# Reading a nanobody's interface with RecX

The starting design is a nanobody that sits against a mostly helical surface of the bacterial regulatory protein RecX.

RecX: MTTPNHQIRCYSAALKMLMRREHSKLELFNKLQLKGYDDEIIDSAITQLVEQNYQSDERFAEAFILMRFNQGKGPVRIASELKLRGISSFNLSDFDWFKSAKEIRKKKFGDIVSLDFKEQAKQKRFLQSRGFNLDQINQSF

Starting nanobody: QVQLVESGGGLVQAEGSLRLSCLVSGDISGYIFVGWYRQAPGKQREFVARITVAGVTIYADSVRGRFTISKDNSKKTLYLQMGSLQPEDTAVYYCRLYGDGTYWGQGTQVTVSS

Folding the sequences together gives this model.
């Protein structure tokens, strides 16, 4: 005897999540497993949502990168966050990360480049925490 | 294509230990996780453990604390270290890769005698 209401509930829960925003396959898998659905039921639901083009890891990655770029995050951090969400292939080349690092520094600390060594180190640590690499940080000054 | 080959199964006494290996070959770019599943006679295949591409591990409640999943990316090998084995752990153990599709190995028998 099948459990068709479990399958419908799992699919509906996943679809509701996707209607709010893009999700990676891994995000959906983990959230549905936390809700108590068996792996086979989750697998069936996600497969169906992929076939219907309601789920796409590519669209998730694009939306995630744009969102984090707009929040002032750098590419090192974005790549790490995507990997945690099960995304190992993505494109960061549509953004000018050197320009972004410069704009984020200016927004936080002002347009004038400090000559004080301690102030520059503080600003570099901030940009590093945002996920910019050393070349991007250095050229932001 | 992706191929998965399990090894390391066998006969072990209760409270014993065993280490399973899964050699992964082929193009695995874009995989999401690899994991272990098991199927006892007359039962459905059940989840045991998985590890994501980022190294995050998840275990079934029945094995948490006794089993440890790990991977060696340079050897393309997934491991399952099984300790404190009990007769109810007797099953065929399968390696799985999940990505744009699902790939299974052929399985390796683990038998735990009392």
């Amino acid at each position: 005897m099948t459990t068709p209401n479990h399958q419908i509930r799992c699919y509906s829960a996943a679809l509701k999540m996707l209607m709010r925003r893009e999700h990676s396959k891994l995000e959906l898998f983990n959230k549905l497993q936390l809700k108590g659905y068996d792996d086979e039921i989750i697998d069936s639901a996600i497969t169906q949502l992929v076939e219907q083009n309601y789920q796409s890891d590519e669209r998730f990655a694009e939306a995630f990168i744009l969102m984090r770029f707009n929040q002032g995050k750098g590419p090192v951090r974005i790549a790490s966050e995507l990997k945690l969400r099960g995304i190992s292939s993505f494109n960061l080349s549509d953004f000018d990360w050197f320009k972004s690092a410069k704009e984020i520094r200016k927004k936080k600390f002002g347009d004038i480049v400090s000559l004080d060594f301690k102030e520059q180190a503080k600003q570099k640590r901030f940009l590093q925490s945002r996920g910019f690499n050393l070349d991007q940080i250095n050229q932001s000054f | 294509q992706v191929q998965l080959v399990e090894s390391g199964g066998g006969l072990v006494q209760a409270e014993g230990s065993l280490r399973l290996s899964c050699l992964v070959s082929g193009d695995i770019s874009g995989y999401i996780f690899v994991g272990w599943y098991r199927q006892a006679p007359g039962k459905q295949r059940e989840f045991v453990a998985r590890i994501t591409v980022a190294g995050v591990t998840i275990y079934a409640d029945s094995v948490r604390g006794r089993f440890t999943i790990s991977k060696d990316n340079s050897k393309k090998t997934l491991y399952l270290q099984m300790g404190s084995l009990q007769p109810e752990d007797t099953a065929v153990y399968y390696c799985r890769l999940y990505g744009d599709g699902t790939y299974w190995g052929q399985g390796t028998q683990v038998t735990v005698s009392s």

The binder's F33, R50 and Y98 gather around RecX F29, while its I32 and T52 lie against RecX L26. Binder Y37 and R96 engage the target's acidic D39 and D43, and binder A54 reaches RecX K83 and L84. Numbering is sequential along each chain and follows no antibody scheme.

Every structure and outcome here is a computed prediction, with nothing measured in a lab. Each trial changes the nanobody, building on the running best and being compared with it.

## Around RecX F29 and L26

Trial 1 is R50L+Y98N+G99W. R50 and Y98 rest on RecX F29, R50 hydrogen-bonds to the target's N30 and Q33, and G99 makes a backbone hydrogen bond to its K25. The combination greatly weakens predicted binding. No reliable pose emerges. Losing both an aromatic ring and arginine's hydrogen bonds could explain this, as could the bulk added at 99.

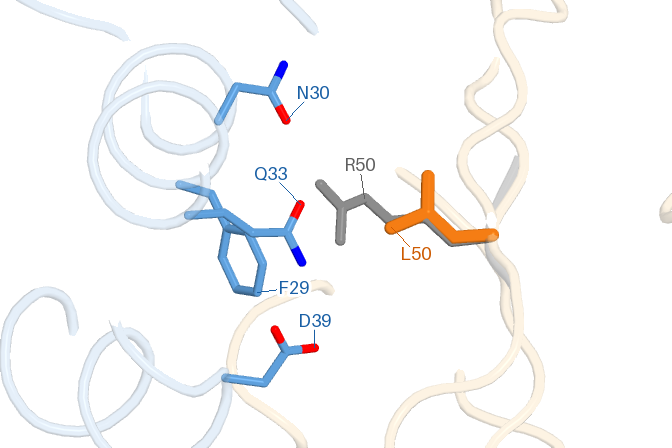
R50L laid onto the earlier pose near RecX F29, N30 and Q33, with the old side chain gray, the new one orange and target residues blue. Only one of the repeated predictions is pictured each time, with dashes for its possible hydrogen bonds; the description keeps to bonds found in a majority of the models.

Trial 2, I32S, replaces a side chain nestled against RecX K25 and L26. Following this change, the modelled complex shows impaired binding. The nanobody's placement becomes uncertain, probably because small, polar serine cannot cover the leucine and the lysine's hydrocarbon stem.

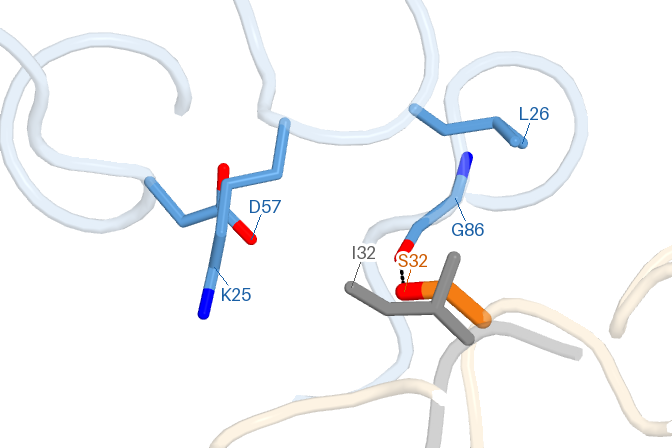
I32S beside RecX K25 and L26.

## CDR1 and CDR2 near the S88 loop

Trial 3, G30R, changes a glycine that only grazes RecX S88. Predicted affinity improves, and the variant becomes the running best. R30 makes a backbone hydrogen bond to S88, binder V53 settles against RecX G86, and binder R50 trades its bond to RecX N30 for a salt bridge with D39. The benefit may come from a shift in the loop's shape more than from the added charge.

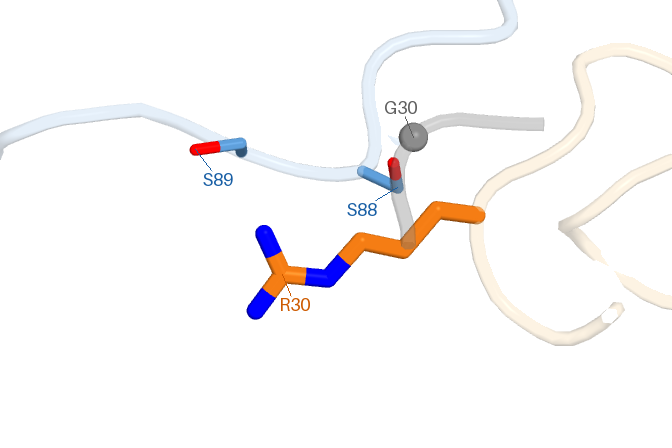
G30R beside RecX S88 and S89.

Trial 4 is S29A+I32V+V53P. On the target, S29 brushes S88, I32 covers K25 and L26, and V53 meets G86. Predicted affinity goes down sharply. A29 and V32 keep their predecessors' contacts, but P53 has no lasting one. The R30 backbone bond, R50's salt bridge and A54's contact with RecX K83 disappear, though R50 regains RecX N30. Proline may distort CDR2, but it is not tested alone.

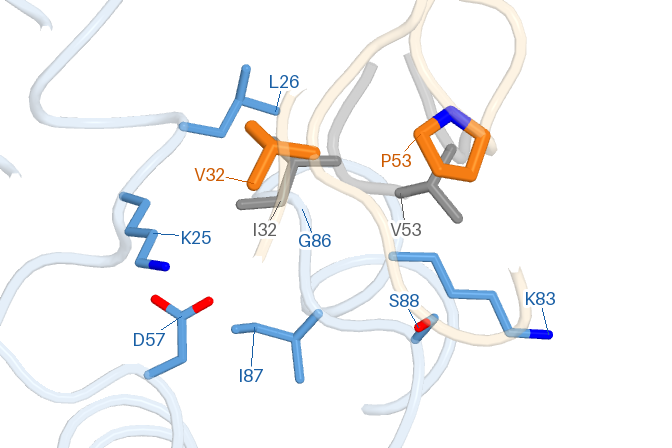
I32V and V53P with RecX K25, L26, K83 and G86.

## CDR2 and the acidic patch

Trial 5 is R50E+T52L+Y98F. R50 contacts RecX F29, Q33 and D39, T52 lies on RecX L26, and Y98 also meets F29. These substitutions greatly reduce computed affinity. The model finds no dependable arrangement. Repulsion between the new glutamate and RecX D39 is a plausible contributor.

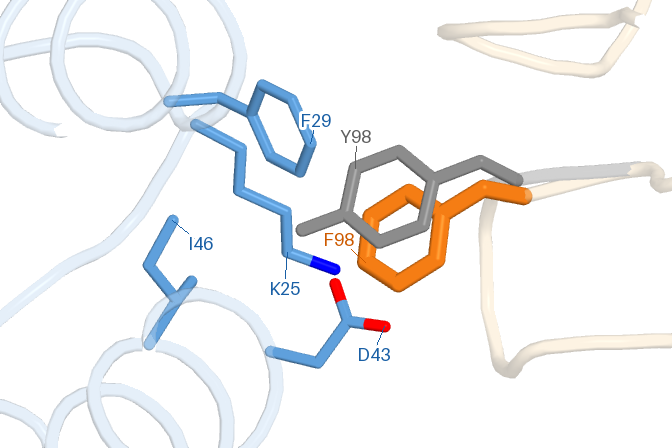
Y98F laid onto the earlier pose near RecX K25, F29, D43 and I46.

Trial 6, S29Y+A54K+Y98F, alters residues that respectively skim RecX S88, press on K83 and L84, and rest on F29. The set is predicted to weaken binding severely. The docking is unresolved, although a lysine facing RecX K83 suggests charge repulsion. Y98F again comes with other changes, so its own effect is unknown.

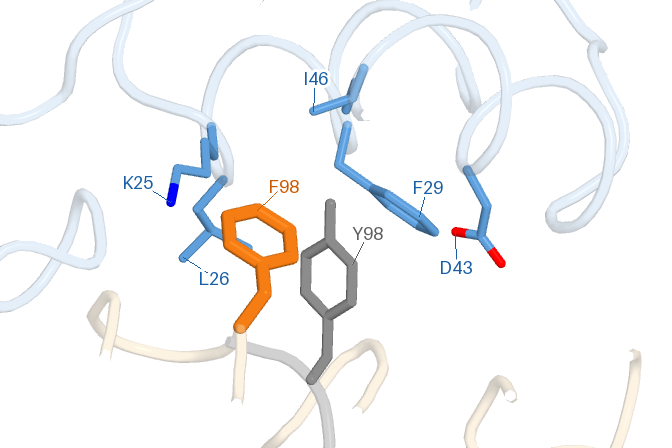
Y98F with RecX K25, L26, F29, D43 and I46.

Trial 7 is R30H+R50I+V53M. R30 bonds to RecX S88, R50 spans the target's F29, Q33 and D39, and V53 touches its G86. Afterward, the complex shows badly impaired binding in the prediction. There is no trustworthy pose to inspect, but isoleucine can supply neither the hydrogen bond nor the salt bridge of R50.

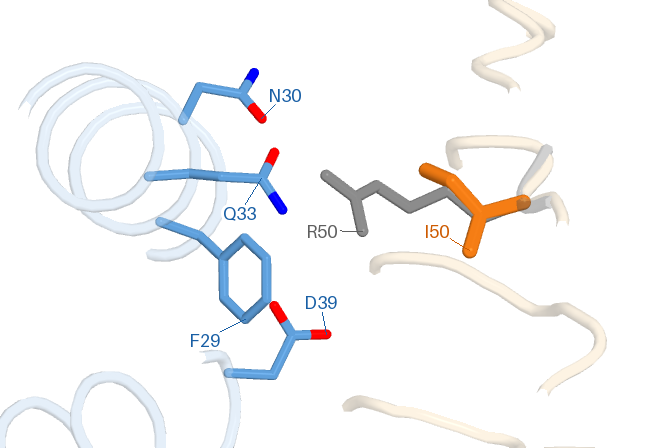
R50I laid onto the earlier pose near RecX F29, Q33 and D39.

Trial 8 is I32Y+V53E+R96Y. I32 sits on RecX K25 and L26, V53 sits on RecX G86, and R96 now forms salt bridges with the target's D39 and D43. Expected affinity is much reduced, and the model cannot place the nanobody with confidence. Lost charge pairing and crowding at 32 are both reasonable suspects.

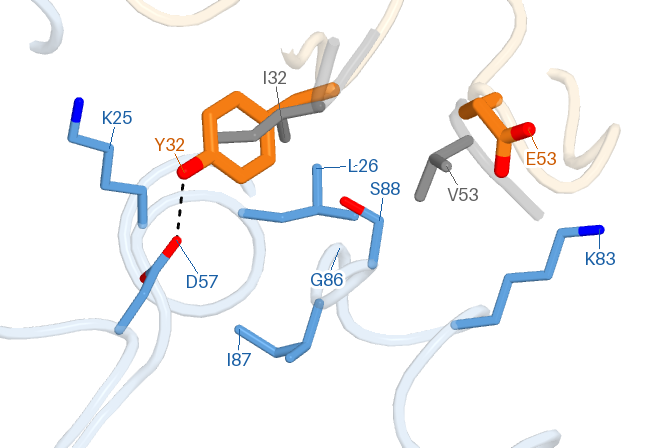
I32Y and V53E with RecX K25, L26, K83 and G86.

Trial 9, I58A, trims a CDR2 residue with no consistent target contact. Predicted affinity stays about the same, and the change is not kept. Alanine makes no lasting contact either, which suggests this side chain matters little to the interface.

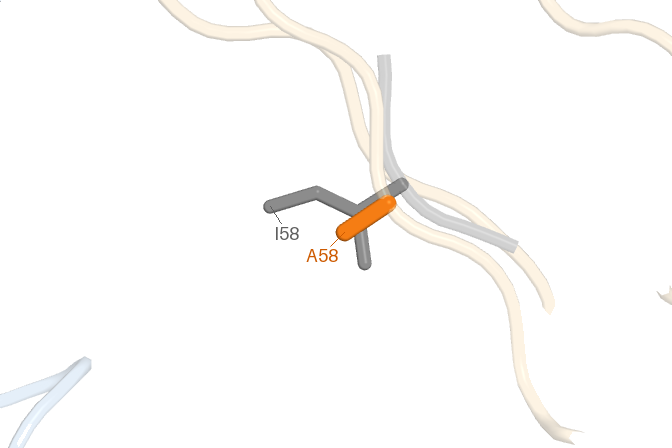
I58A, with no RecX residue near enough to draw.

## CDR3 against RecX K25 and F29

Trial 10, Y98W, enlarges the ring resting on RecX F29. The substitution enhances predicted affinity and joins G30R in the running best. W98 lies against RecX K25, F29 and I46 and hydrogen-bonds to D43. Its broader ring probably covers this nonpolar patch more fully, outweighing the loss of R30's backbone bond and R50's salt bridge.

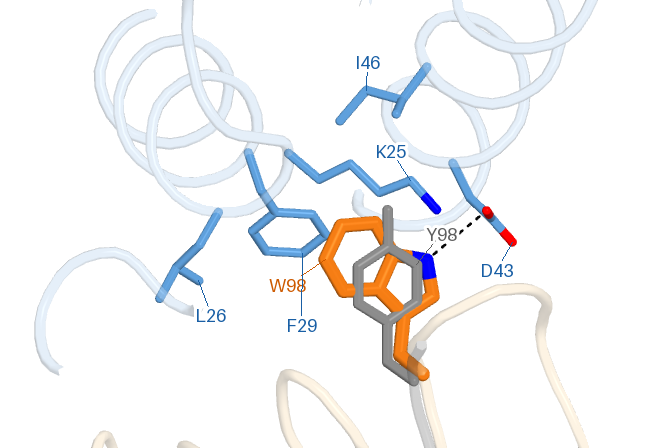
Y98W among RecX K25, F29, D43 and I46.

Trial 11 is I28T+T57L+G99S. Only G99 has a regular contact, its backbone hydrogen bond to RecX K25. The trio strengthens modelled binding, and all three changes are carried forward. S99 keeps that bond, while T28 and L57 gain no stable contact. R96 lets go of RecX D39, and W98 loses its bond to D43. The contacts do not explain the gain.

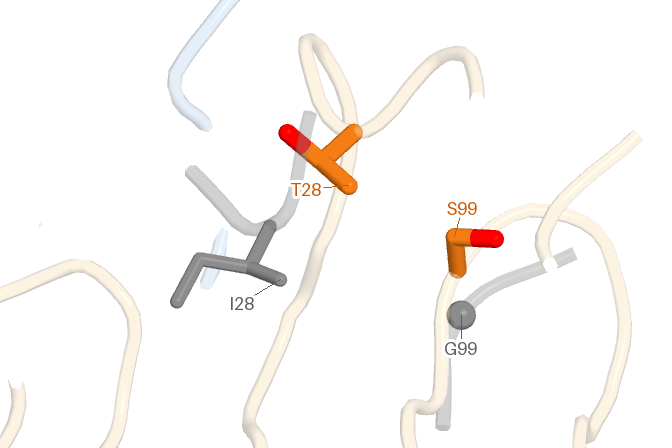
G99S and I28T, with no RecX residue near enough to draw.

Trial 12, R30G+W98Y+S99G, restores three starting residues. At this point R30 grazes RecX S88, W98 covers the target's K25, F29 and I46, and S99 bonds to K25. Following the reversal, the complex shows poorer predicted binding. The glycines keep the same contacts, but Y98 reaches only F29, consistent with the larger ring being useful.

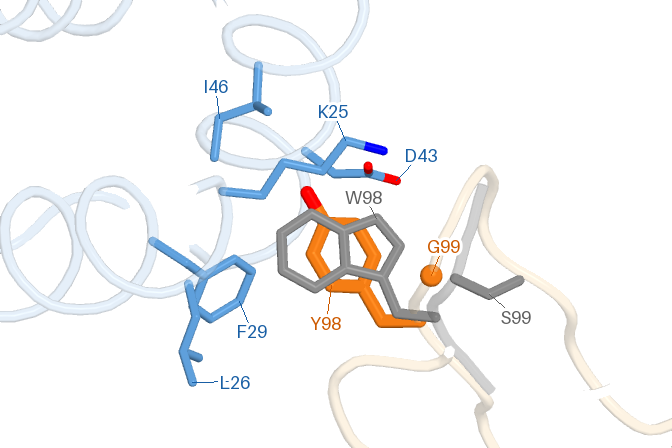
W98Y and S99G with RecX K25, F29 and I46.

## The nonpolar center and neighboring D43

Trial 13 is I32T+F33M+W98Q, at residues that together cover RecX K25, L26, F29 and I46. Computed affinity is greatly reduced. No convincing pose remains, likely because two aromatic rings are gone and more polar groups face a largely nonpolar surface.

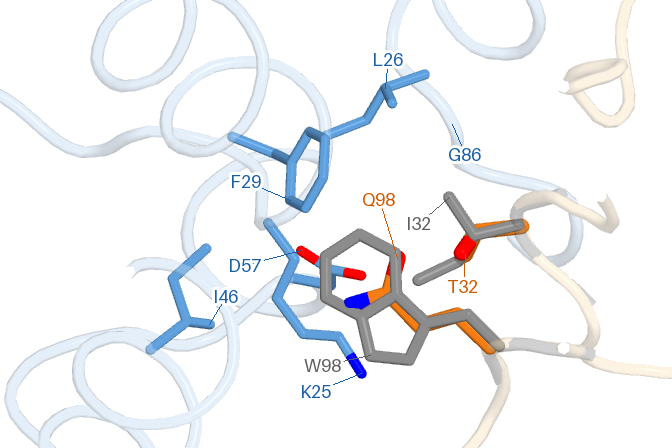
I32T and W98Q with RecX K25, L26, F29 and I46.

Trial 14, I32W, puts a large ring where isoleucine meets RecX K25 and L26. Predicted affinity falls steeply, and the binding geometry becomes uncertain. Since serine also does worse here, the site seems to need a nonpolar side chain of moderate size.

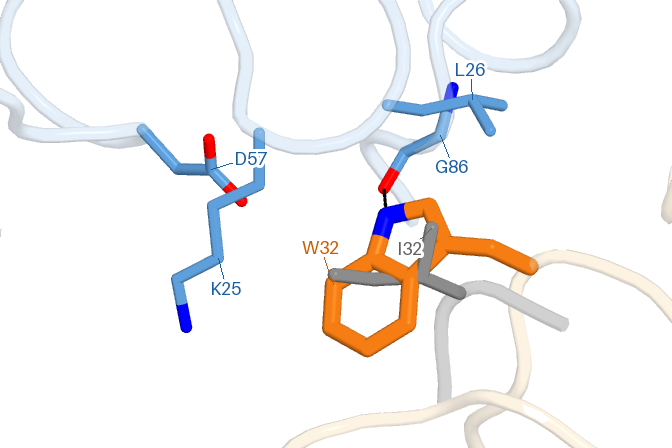
I32W beside RecX K25 and L26.

Trial 15, R96Q, removes the charge paired with RecX D43. The substitution strongly reduces expected affinity. Q96 has no persistent target contact, and binder V53 slips off RecX K83, which it touches in the running best. Binder W98 and T102 pick up hydrogen bonds to D43, but these neutral partners apparently cannot replace a salt bridge.

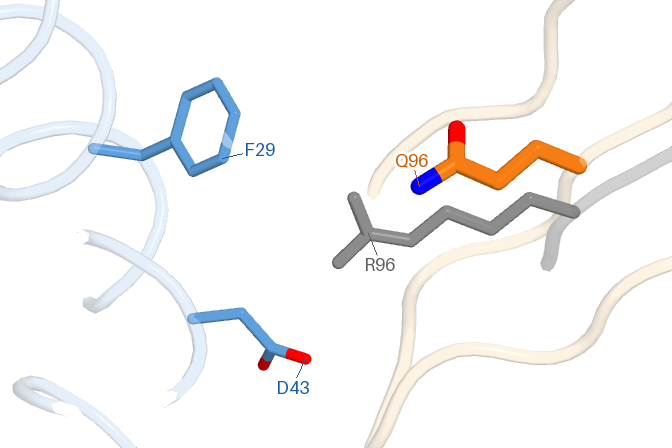
R96Q near RecX F29 and D43.

## The rim by RecX K83 and G86

Trial 16, V53S, changes the valine lying against RecX K83 and G86. It weakens predicted binding. S53 holds neither contact, and its neighbors T52 and A54 lose RecX L26 and K83 respectively. Valine's branched, nonpolar side chain may help seat this whole stretch of CDR2.

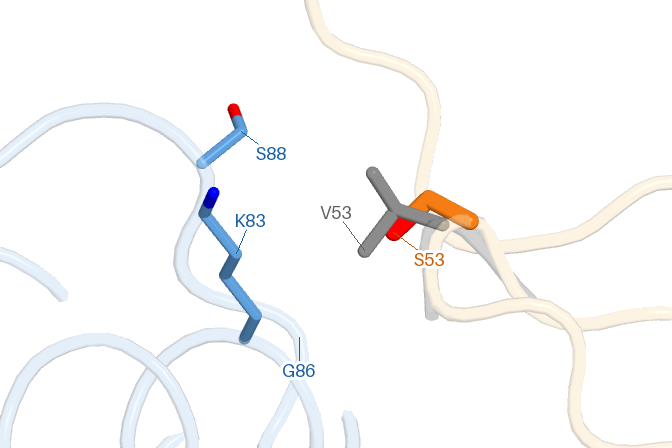
V53S near RecX K83, G86 and S88.

Trial 17, Y31W, enlarges a residue in glancing contact with RecX S88. The modelled complex shows essentially unchanged binding, so the running best keeps tyrosine. W31 merely brushes RecX G86 and S88, and binder T52 loses RecX L26. Extra ring area seems to offer little where it has so little to lie against.

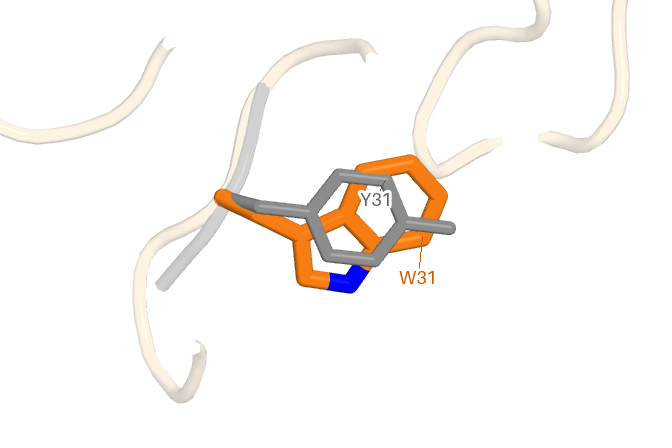
Y31W, with no RecX residue near enough to draw.

Trial 18 is F33Y+A54D+R96Y. F33 rests on RecX F29, A54 meets the target's K83 and L84, and R96 pairs with its D43. Predicted affinity is far lower, with no well-defined pose. Given R96Q, losing the arginine could be enough, though the other changes may contribute.

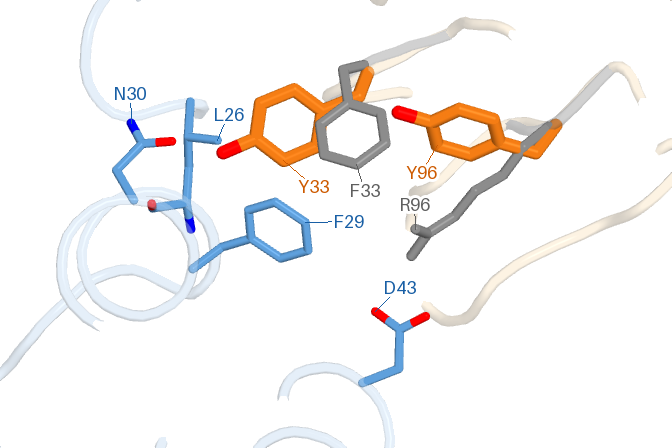
F33Y and R96Y laid onto the earlier pose near RecX L26, F29, N30 and D43.

## What RecX wants from a binder

The best design overall comes from trial 11 and carries I28T+G30R+T57L+Y98W+G99S. It is predicted to bind far better than the start, with a confidently modelled interface.

Final nanobody: QVQLVESGGGLVQAEGSLRLSCLVSGDTSRYIFVGWYRQAPGKQREFVARITVAGVLIYADSVRGRFTISKDNSKKTLYLQMGSLQPEDTAVYYCRLWSDGTYWGQGTQVTVSS

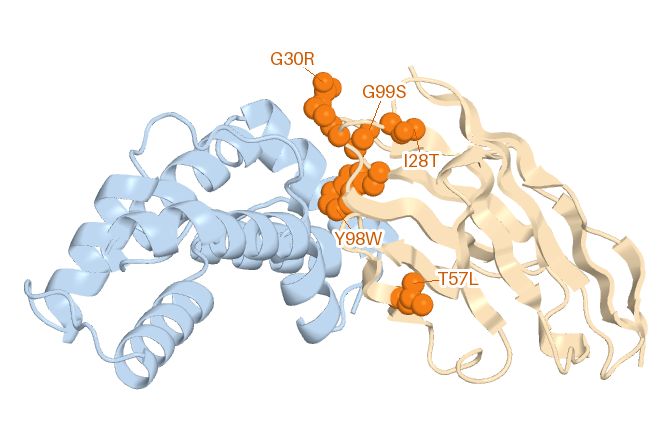
The final complex, with RecX pale blue, the nanobody pale orange and side chains that differ from the start as orange spheres.

The predictions favor a closely fitted nonpolar center, with tryptophan at binder position 98 over RecX K25, F29 and I46, and isoleucine at 32 against RecX K25 and L26. Beside it, they favor arginine at 96 to pair with RecX D43, and valine at 53 against RecX K83 and G86. Arginine is preferred to glycine at 30, although its backbone bond does not persist. In the final design, binder S29 bonds to RecX S88 instead.

Binder F33 and R50 on RecX F29, T52 on L26 and A54 on K83 and L84 also look worth keeping, though they are only changed in combinations. Binder Y37, which hydrogen-bonds to RecX D39, is untested, and I28T+T57L+G99S is supported only as a set.

The predictions disfavor a small polar or bulky aromatic residue at 32, serine at 53, and loss of the positive charge at 96. More tentatively, they argue against placing an acid opposite RecX D39 or a lysine opposite RecX K83.